Substitutions in an antibody Fv directed at the VCA0042 PilZ domain

The target is the PilZ domain of the cyclic di-GMP binding protein VCA0042 from Vibrio cholerae serotype O1: QLRKEPRFELNLAGKVLFDEHRGDCELRDLSRSGCRFITPPLGKTYQVGDLVALEIFSDLRGTKTFPPLTGKICNLQRSLHHARYGLEFNEEGRNNAKNL

Starting Fv, with heavy (HC) and light (LC) chains each numbered sequentially: VH: QVQLQESGPGLVKPSQTLSLTCSFSGFSLENDELAVGWIRQPSGKGLEWLAHIAKGDKTKYNPSLKSRLTISKDTSKNQVSLKITSVTAADTAVYFCARVDRILNTFDSWGQGTLVTVSS VL: DIQMTQSTSSLSASVGDRVTITCRASQSIDNLLNWYQQKPGKAVKLLIYWARFLQSGVPSRFSGSGSGTDYTLTISSLQQEDFATYFCQQGLRLPWTFGQGTKLEIK

Folding the sequences together gives this model.
Amino acid sequence: QLRKEPRFELNLAGKVLFDEHRGDCELRDLSRSGCRFITPPLGKTYQVGDLVALEIFSDLRGTKTFPPLTGKICNLQRSLHHARYGLEFNEEGRNNAKNL
Amino acid sequence: QVQLQESGPGLVKPSQTLSLTCSFSGFSLENDELAVGWIRQPSGKGLEWLAHIAKGDKTKYNPSLKSRLTISKDTSKNQVSLKITSVTAADTAVYFCARVDRILNTFDSWGQGTLVTVSS
Amino acid sequence: DIQMTQSTSSLSASVGDRVTITCRASQSIDNLLNWYQQKPGKAVKLLIYWARFLQSGVPSRFSGSGSGTDYTLTISSLQQEDFATYFCQQGLRLPWTFGQGTKLEIK
């Protein structure tokens, strides 16, 4: 059983864009091919296959952002406290992830 | 490389149906992150988004023209077609097709446009 | 619908100038603002997406800024090939809408 790439744990606030909806999110880990993020439990629910962009803040005041992390929802797990999503990056998302 | 090219009739009489075809290469609408859409520009005026279509025949139309527009695709031929019914002089414009990035909401590659004139 | 306004329809400048083009939305668009370059007889080109990110292959003399309703495109040192018409477009709400354009001409 081989590991392809490391995952880096982090806690960065941001926004998730899906269609015409923007919601709060928090980026929880990152690798070269994907990431995991959480959202509030009572907010918009995303599904596997949804095309999303994550706008992650690069400063503490939330006035600057990294280039968007783009891709497709590949898994989800809901709890009483948040919804947790896996995002598989497309090519642009992989390129932009290098900036974090 | 990504290329799109519009094909249209050049001249259409009022009340007739305007038909346009976009032929593209360098990508496929099997990729659900992409769509192909149509934007028009009347002479000396701004750009107006008309419609786009993505994998699974997922379509979006500008509500101001929705009753007159039909967009369709042939994924195996890399073609997208637009029909506009009941045309008037107000439909005279250069018509562009463009690739839509459905994640970023951008038109990231465009054709060079084709002029359509509605005149009796 | 969200109206996009480019209050300057035409702008004259010389090669080497720093040029700023502005765009205003009728409501906040959360930085979902894209910039395009149009030259006669040529395909329109995406320059900037989401207010400030440079599209691949676009020269670094182009940059974007702004937030809320007010956005700008800046060309830091104008080149001969930059004389064109520039459009903004909002991507927050369908129908996606464009500004009327700003034509940049040789002085």

All structures and binding outcomes are computed predictions, not experimental measurements.

1. HC D101Y + LC L32Q modifies the starting design, the initial reference, where HC Asp101 lies near the like-charged target Glu92 and LC Leu32 contacts target Leu17. The predicted grip neither tightens nor loosens, and the reference stands. HC Tyr101 hydrogen-bonds to target Asn90 and Glu92, but LC Gln32 only grazes the target, so gain and loss may cancel.

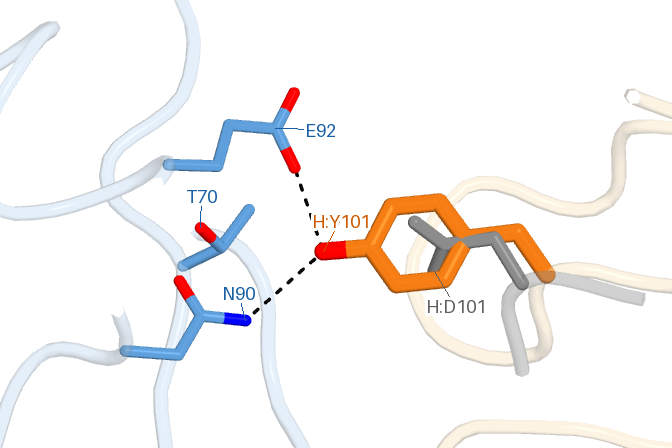
HC D101Y, with the old side chain gray, the new one orange, and target Thr70, Asn90 and Glu92 blue. Throughout, dashed lines are the polar contacts of just the one model drawn; the description keeps to bonds found in a majority of the models.

2. HC D32P + LC R52Y + LC L94D replaces, respectively, a salt bridge to target Lys72, hydrogen bonds to target Thr65 and a faint contact with target Glu20. The mutant is predicted to perform on a par with the reference and is set aside. New contacts, including HC Pro32 against target Leu51, may offset the lost polar bonds.

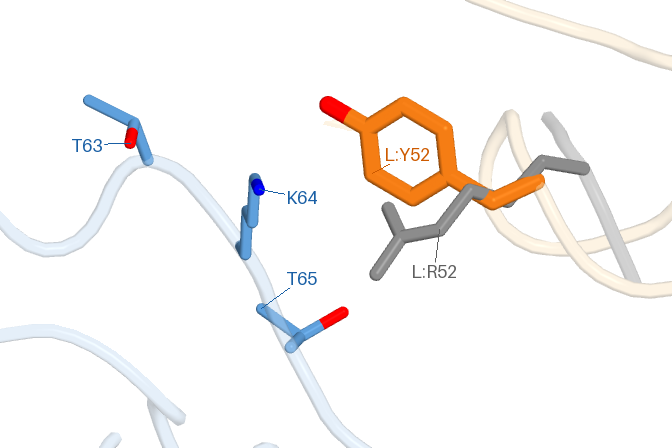
LC R52Y with target Thr63, Lys64 and Thr65.

3. HC L34I + HC N105H + LC Q55E changes two residues without steady target contact, along with HC Asn105, which brushes target Leu17 and Asp19. Predicted affinity goes up, and this mutant becomes the reference. HC His105 rests against both residues. Its ring may fill the space better, although the three substitutions cannot be credited separately.

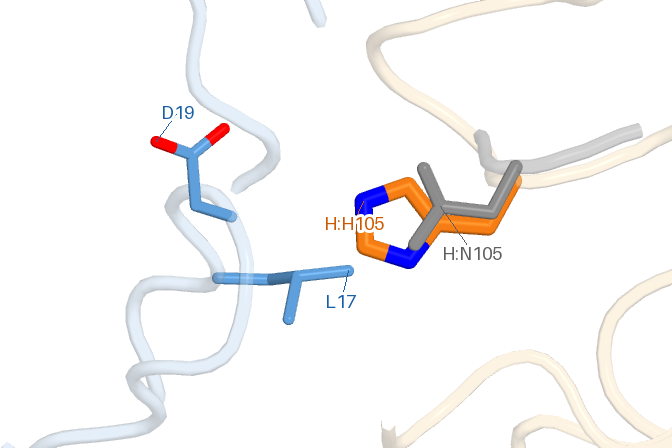
HC N105H with target Leu17 and Asp19.

4. HC R102W + HC H105L + LC W50I alters HC Arg102 on target Leu51, HC His105 on target Leu17 and Asp19, and LC Trp50 across target Leu17, Ala53, Glu55 and Pro68. Affinity is expected to fall sharply, so the reference stays. All three replacements merely skim the target, suggesting that the smaller aliphatic side chains cannot cover the surface the rings did.

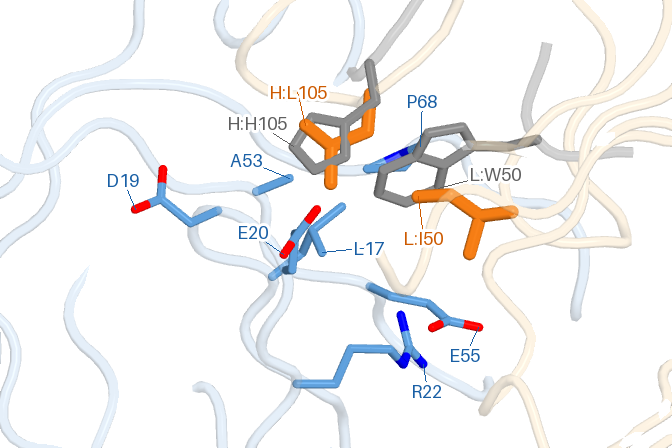
LC W50I and HC H105L with target Leu17, Asp19, Ala53, Glu55 and Pro68.

5. LC D30Y + LC R52L + LC L92P replaces LC Asp30, salt-bridged to target Arg22, and two residues in marginal contact. The modelled hold is unchanged, as is the reference. LC Tyr30 still leans on target Arg22, perhaps compensating for the salt bridge, since aromatic rings pair well with arginine.

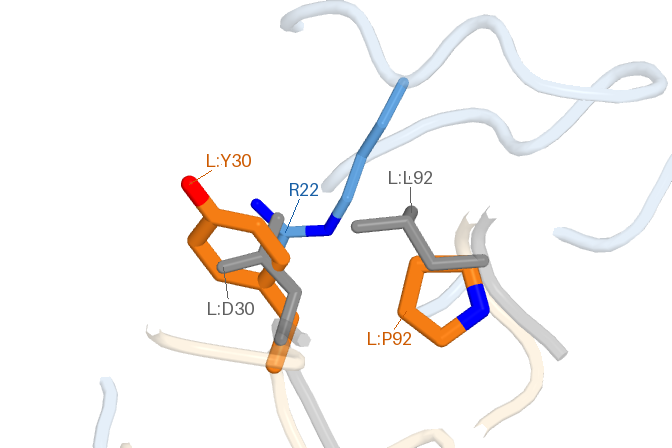
LC D30Y and LC L92P with target Arg22.

6. HC D32M + HC I103Y changes the partner of target Lys72 and the isoleucine covering target Leu51, Ala53 and Thr70. Predicted binding is left essentially unchanged, and neither substitution is kept. HC Met32 meets target Leu51, while HC Tyr103 gains target Val52, Gly71 and Asn90 but leaves Ala53. The wider coverage may only balance the lost contacts.

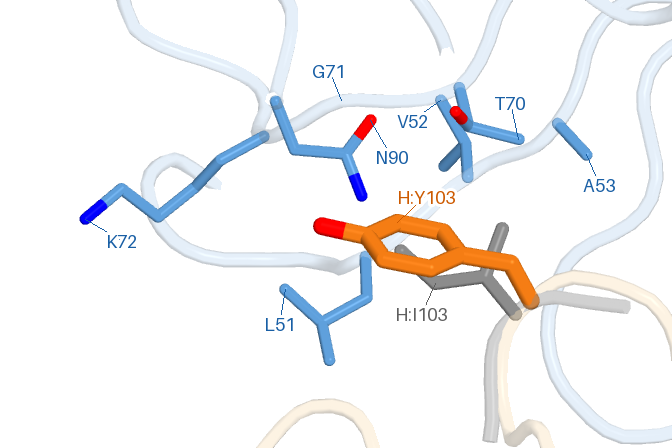
HC I103Y with target Leu51, Val52, Ala53, Thr70, Gly71 and Asn90.

7. HC E33D + HC H105R + LC P95S alters HC Glu33, hydrogen-bonded to target Asn90, HC His105 on target Leu17 and Asp19, and a proline without steady contact. The predicted grip loosens, and the mutant is dropped. HC Asp33 keeps its bond and HC Arg105 bonds to the target Asp19 backbone. The cost may lie elsewhere, as HC Leu104 leaves target Pro68 and LC Asp30 loses its salt bridge.

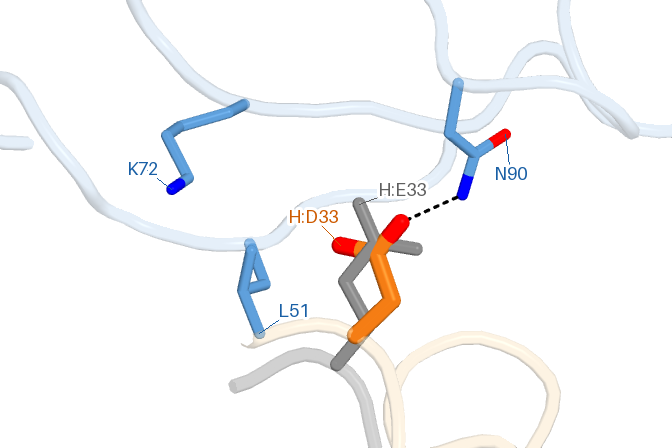
HC E33D with target Leu51, Lys72 and Asn90.

8. HC L104Y + HC H105R + LC L92K replaces HC Leu104 on target Pro68 and Thr70, the same histidine, and LC Leu92, which grazes target Glu20 and Arg22. The mutant is predicted to perform far worse than the reference and is discarded. It cannot be placed reliably on the target, so no contacts explain the result.

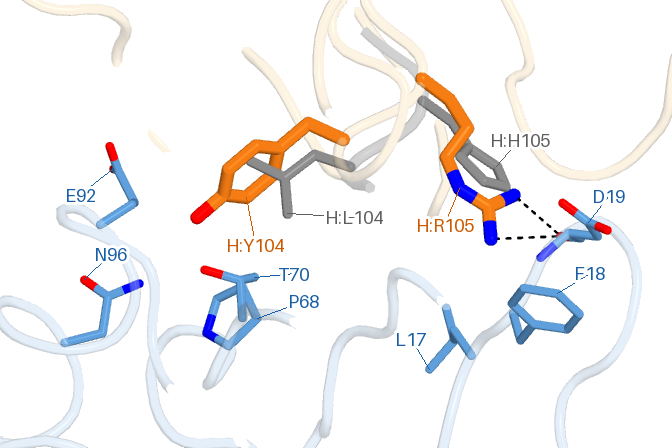
HC L104Y and HC H105R with target Leu17, Asp19, Pro68 and Thr70.

9. HC D101N + LC P95S + LC W96F changes the aspartate near target Glu92 and two residues lacking steady contact. Predicted affinity rises, making this the reference. HC Asn101 hydrogen-bonds to target Glu92 in place of LC Tyr49, and LC Leu32, Arg93 and Leu94 gain contacts. Relief of charge repulsion plausibly helps, but mutant 1 also removes that charge without a net gain, and the LC substitutions may contribute.

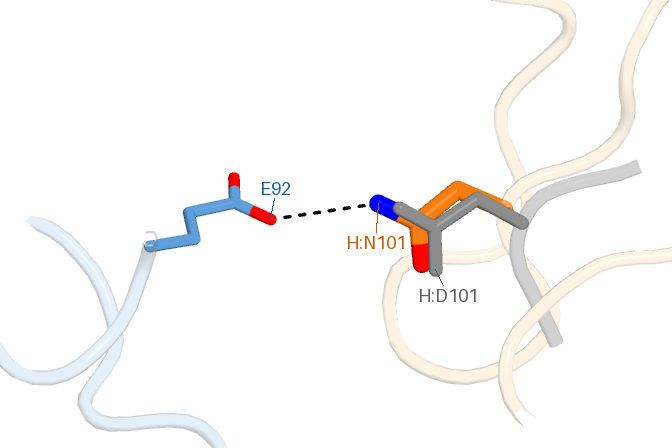
HC D101N with target Glu92.

10. HC D32Y + LC R52V + LC F53L alters the partner of target Lys72, an arginine brushing target Thr65, and LC Phe53, which lies along target Phe66, Pro67 and Pro68. Affinity is expected to decrease, and the reference stands. All three replacements make only glancing contact. Mutants 2 and 6 tolerate losing the salt bridge, so the missing aromatic ring is the likelier cause.

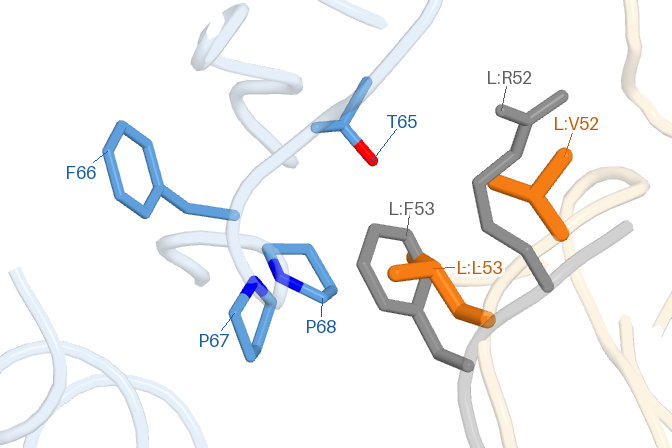
LC F53L and LC R52V with target Thr65, Phe66, Pro67 and Pro68.

11. HC H105N + LC G91A + LC S95P replaces the histidine on target Leu17 and Asp19, a glycine without steady contact, and a serine grazing target Glu20. The computed hold is unchanged, and nothing carries forward. HC Asn105 and LC Ala91 each touch target Leu17 lightly. New bonds, including one from LC Asp30 to target Lys15, may make up for the histidine.

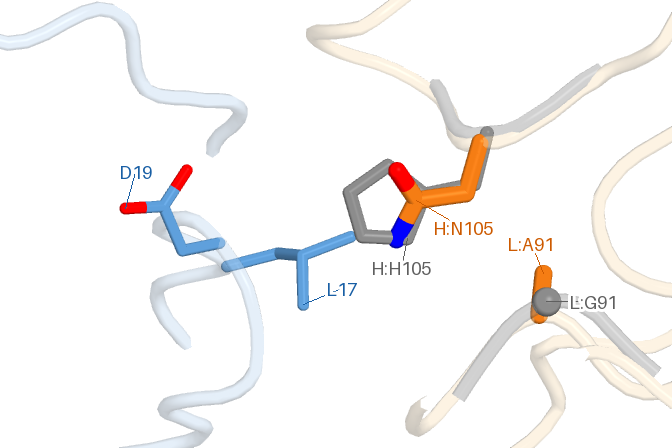
HC H105N and LC G91A with target Leu17 and Asp19.

12. HC H105K + LC G91N changes the same histidine and glycine. Predicted binding remains essentially as it is, and the reference is retained. LC Asn91 makes no steady contact. HC Lys105 lies against target Leu17 and bonds to the target Asp19 backbone, which may substitute for the ring, although similar arginine contacts accompany a loss in mutant 7.

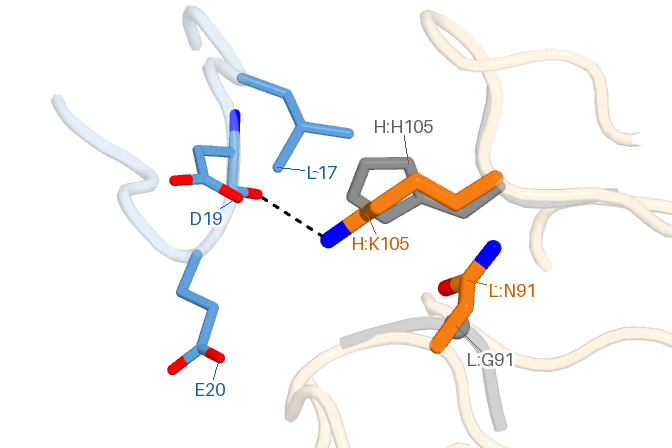
HC H105K and LC G91N with target Leu17, Asp19 and Glu20.

13. HC I103V + LC R52Q + LC L94H alters HC Ile103 on target Leu51, Ala53 and Thr70, LC Arg52 near target Thr65, and LC Leu94 on target Asp19 and Glu20. The predicted grip is neither tighter nor looser, so the reference stays. HC Val103 preserves the packing, while LC Gln52 and His94 hydrogen-bond to their predecessors' neighbours, suggesting an even exchange.

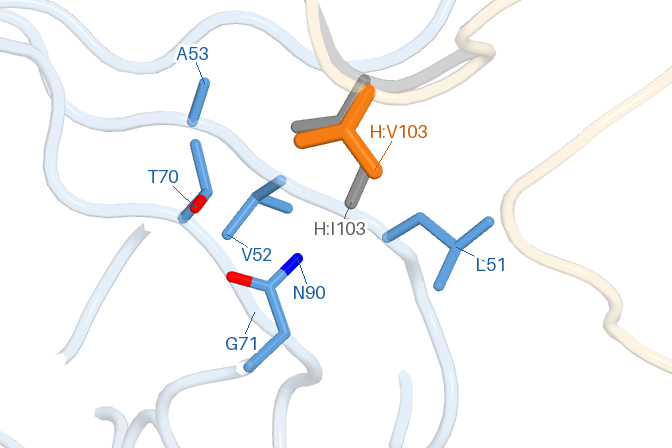
HC I103V with target Leu51, Ala53 and Thr70.

14. HC K55V + LC G91A changes two residues that lack steady target contact. The mutant is predicted to perform slightly better than the reference and replaces it. HC Val55 stays out of contact, LC Ala91 brushes target Leu17, and LC Asp30 gains a salt bridge to target Lys15. That bridge also appears in mutant 11, hinting that the alanine favors it, though mutant 6 forms it with glycine.

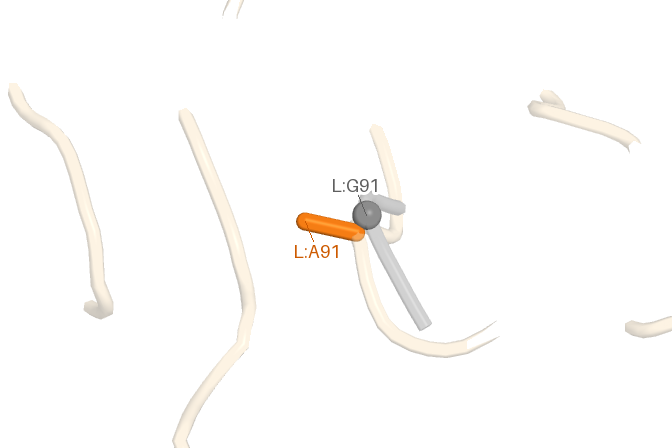
LC G91A, with no target residue close enough to be drawn.

15. HC I103L + LC W50F + LC L94K replaces the isoleucine and tryptophan that share target Ala53, and the leucine on target Asp19 and Glu20. Predicted affinity stays the same, as does the reference. HC Leu103 and LC Phe50 leave target Ala53 but keep their other contacts, and LC Lys94 retains target Glu20. Comparison with mutant 4 suggests that a smaller ring suffices at LC 50 where isoleucine may not.

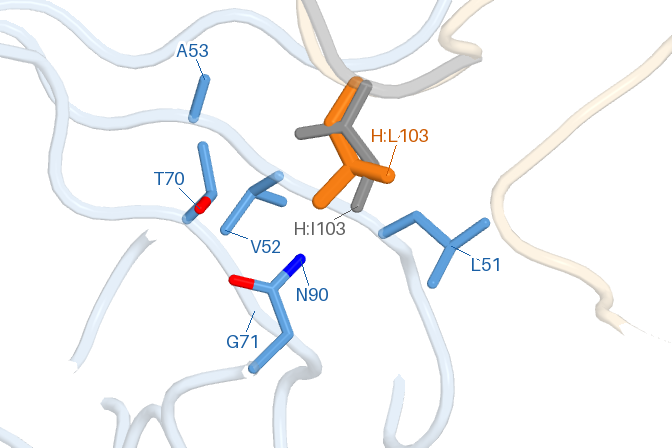
HC I103L with target Leu51, Ala53, Thr70 and Gly71.

16. HC I34L + HC V100I + HC H105N alters two residues without steady contact and the histidine on target Leu17 and Asp19. Modelled binding is left essentially unchanged, and the mutant is not kept. HC Asn105 only skims those residues, while LC Arg52 gains bonds to target Glu55 and Thr65. Either such gains compensate, or the histidine matters less than mutant 3 suggests.

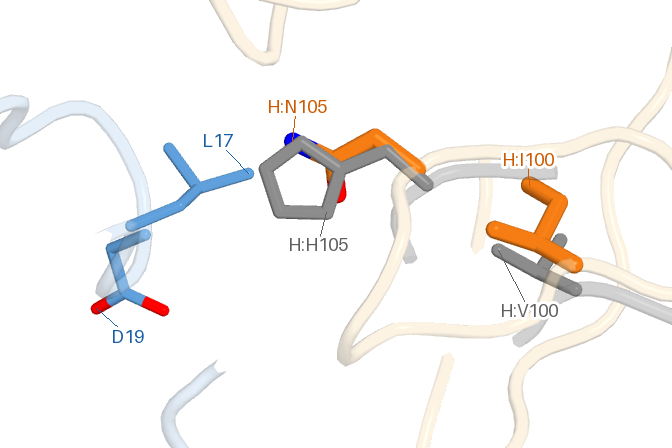
HC H105N and HC V100I with target Leu17 and Asp19.

The best design is mutant 14, which carries HC L34I + K55V + D101N + N105H and LC Q55E + G91A + P95S + W96F. It is predicted to bind far better than the starting Fv, with a confidently modelled interface.

Final sequence: VH: QVQLQESGPGLVKPSQTLSLTCSFSGFSLENDEIAVGWIRQPSGKGLEWLAHIAVGDKTKYNPSLKSRLTISKDTSKNQVSLKITSVTAADTAVYFCARVNRILHTFDSWGQGTLVTVSS VL: DIQMTQSTSSLSASVGDRVTITCRASQSIDNLLNWYQQKPGKAVKLLIYWARFLESGVPSRFSGSGSGTDYTLTISSLQQEDFATYFCQQALRLSFTFGQGTKLEIK

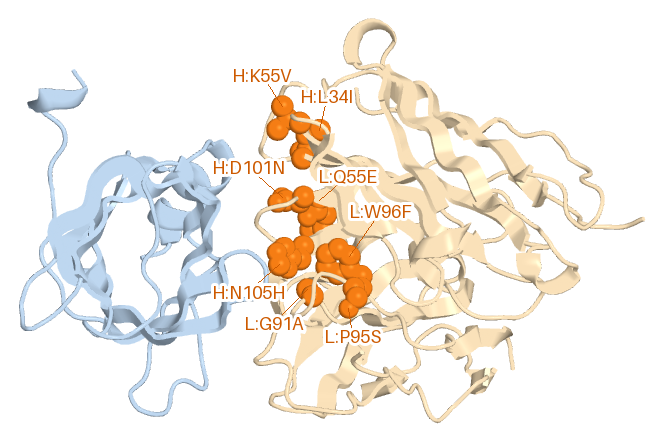
The final complex, with the target pale blue, the binder pale orange and side chains that differ from the start as orange spheres.

The predictions favor a nonpolar core, although every mutant combines substitutions and individual preferences are therefore inferred. Aromatic rings at LC 50 and 53 cover target Leu17 and the Phe66 to Pro68 loop. HC 103 accepts isoleucine, valine, leucine or tyrosine over target Leu51 and Thr70, beside HC Leu104 on target Pro68.

Around this core, the predictions favor neutral HC Asn101 facing target Glu92, and retain HC Glu33 at target Asn90. Histidine suits HC 105, with asparagine and lysine tolerated. Aspartates at HC 32 and LC 30 complement basic target residues but appear replaceable, as do LC Arg52 and Leu94. Combinations to avoid are those that make LC 50 or 53 aliphatic, put tryptophan at HC 102 or tyrosine at HC 104, or place leucine or arginine at HC 105.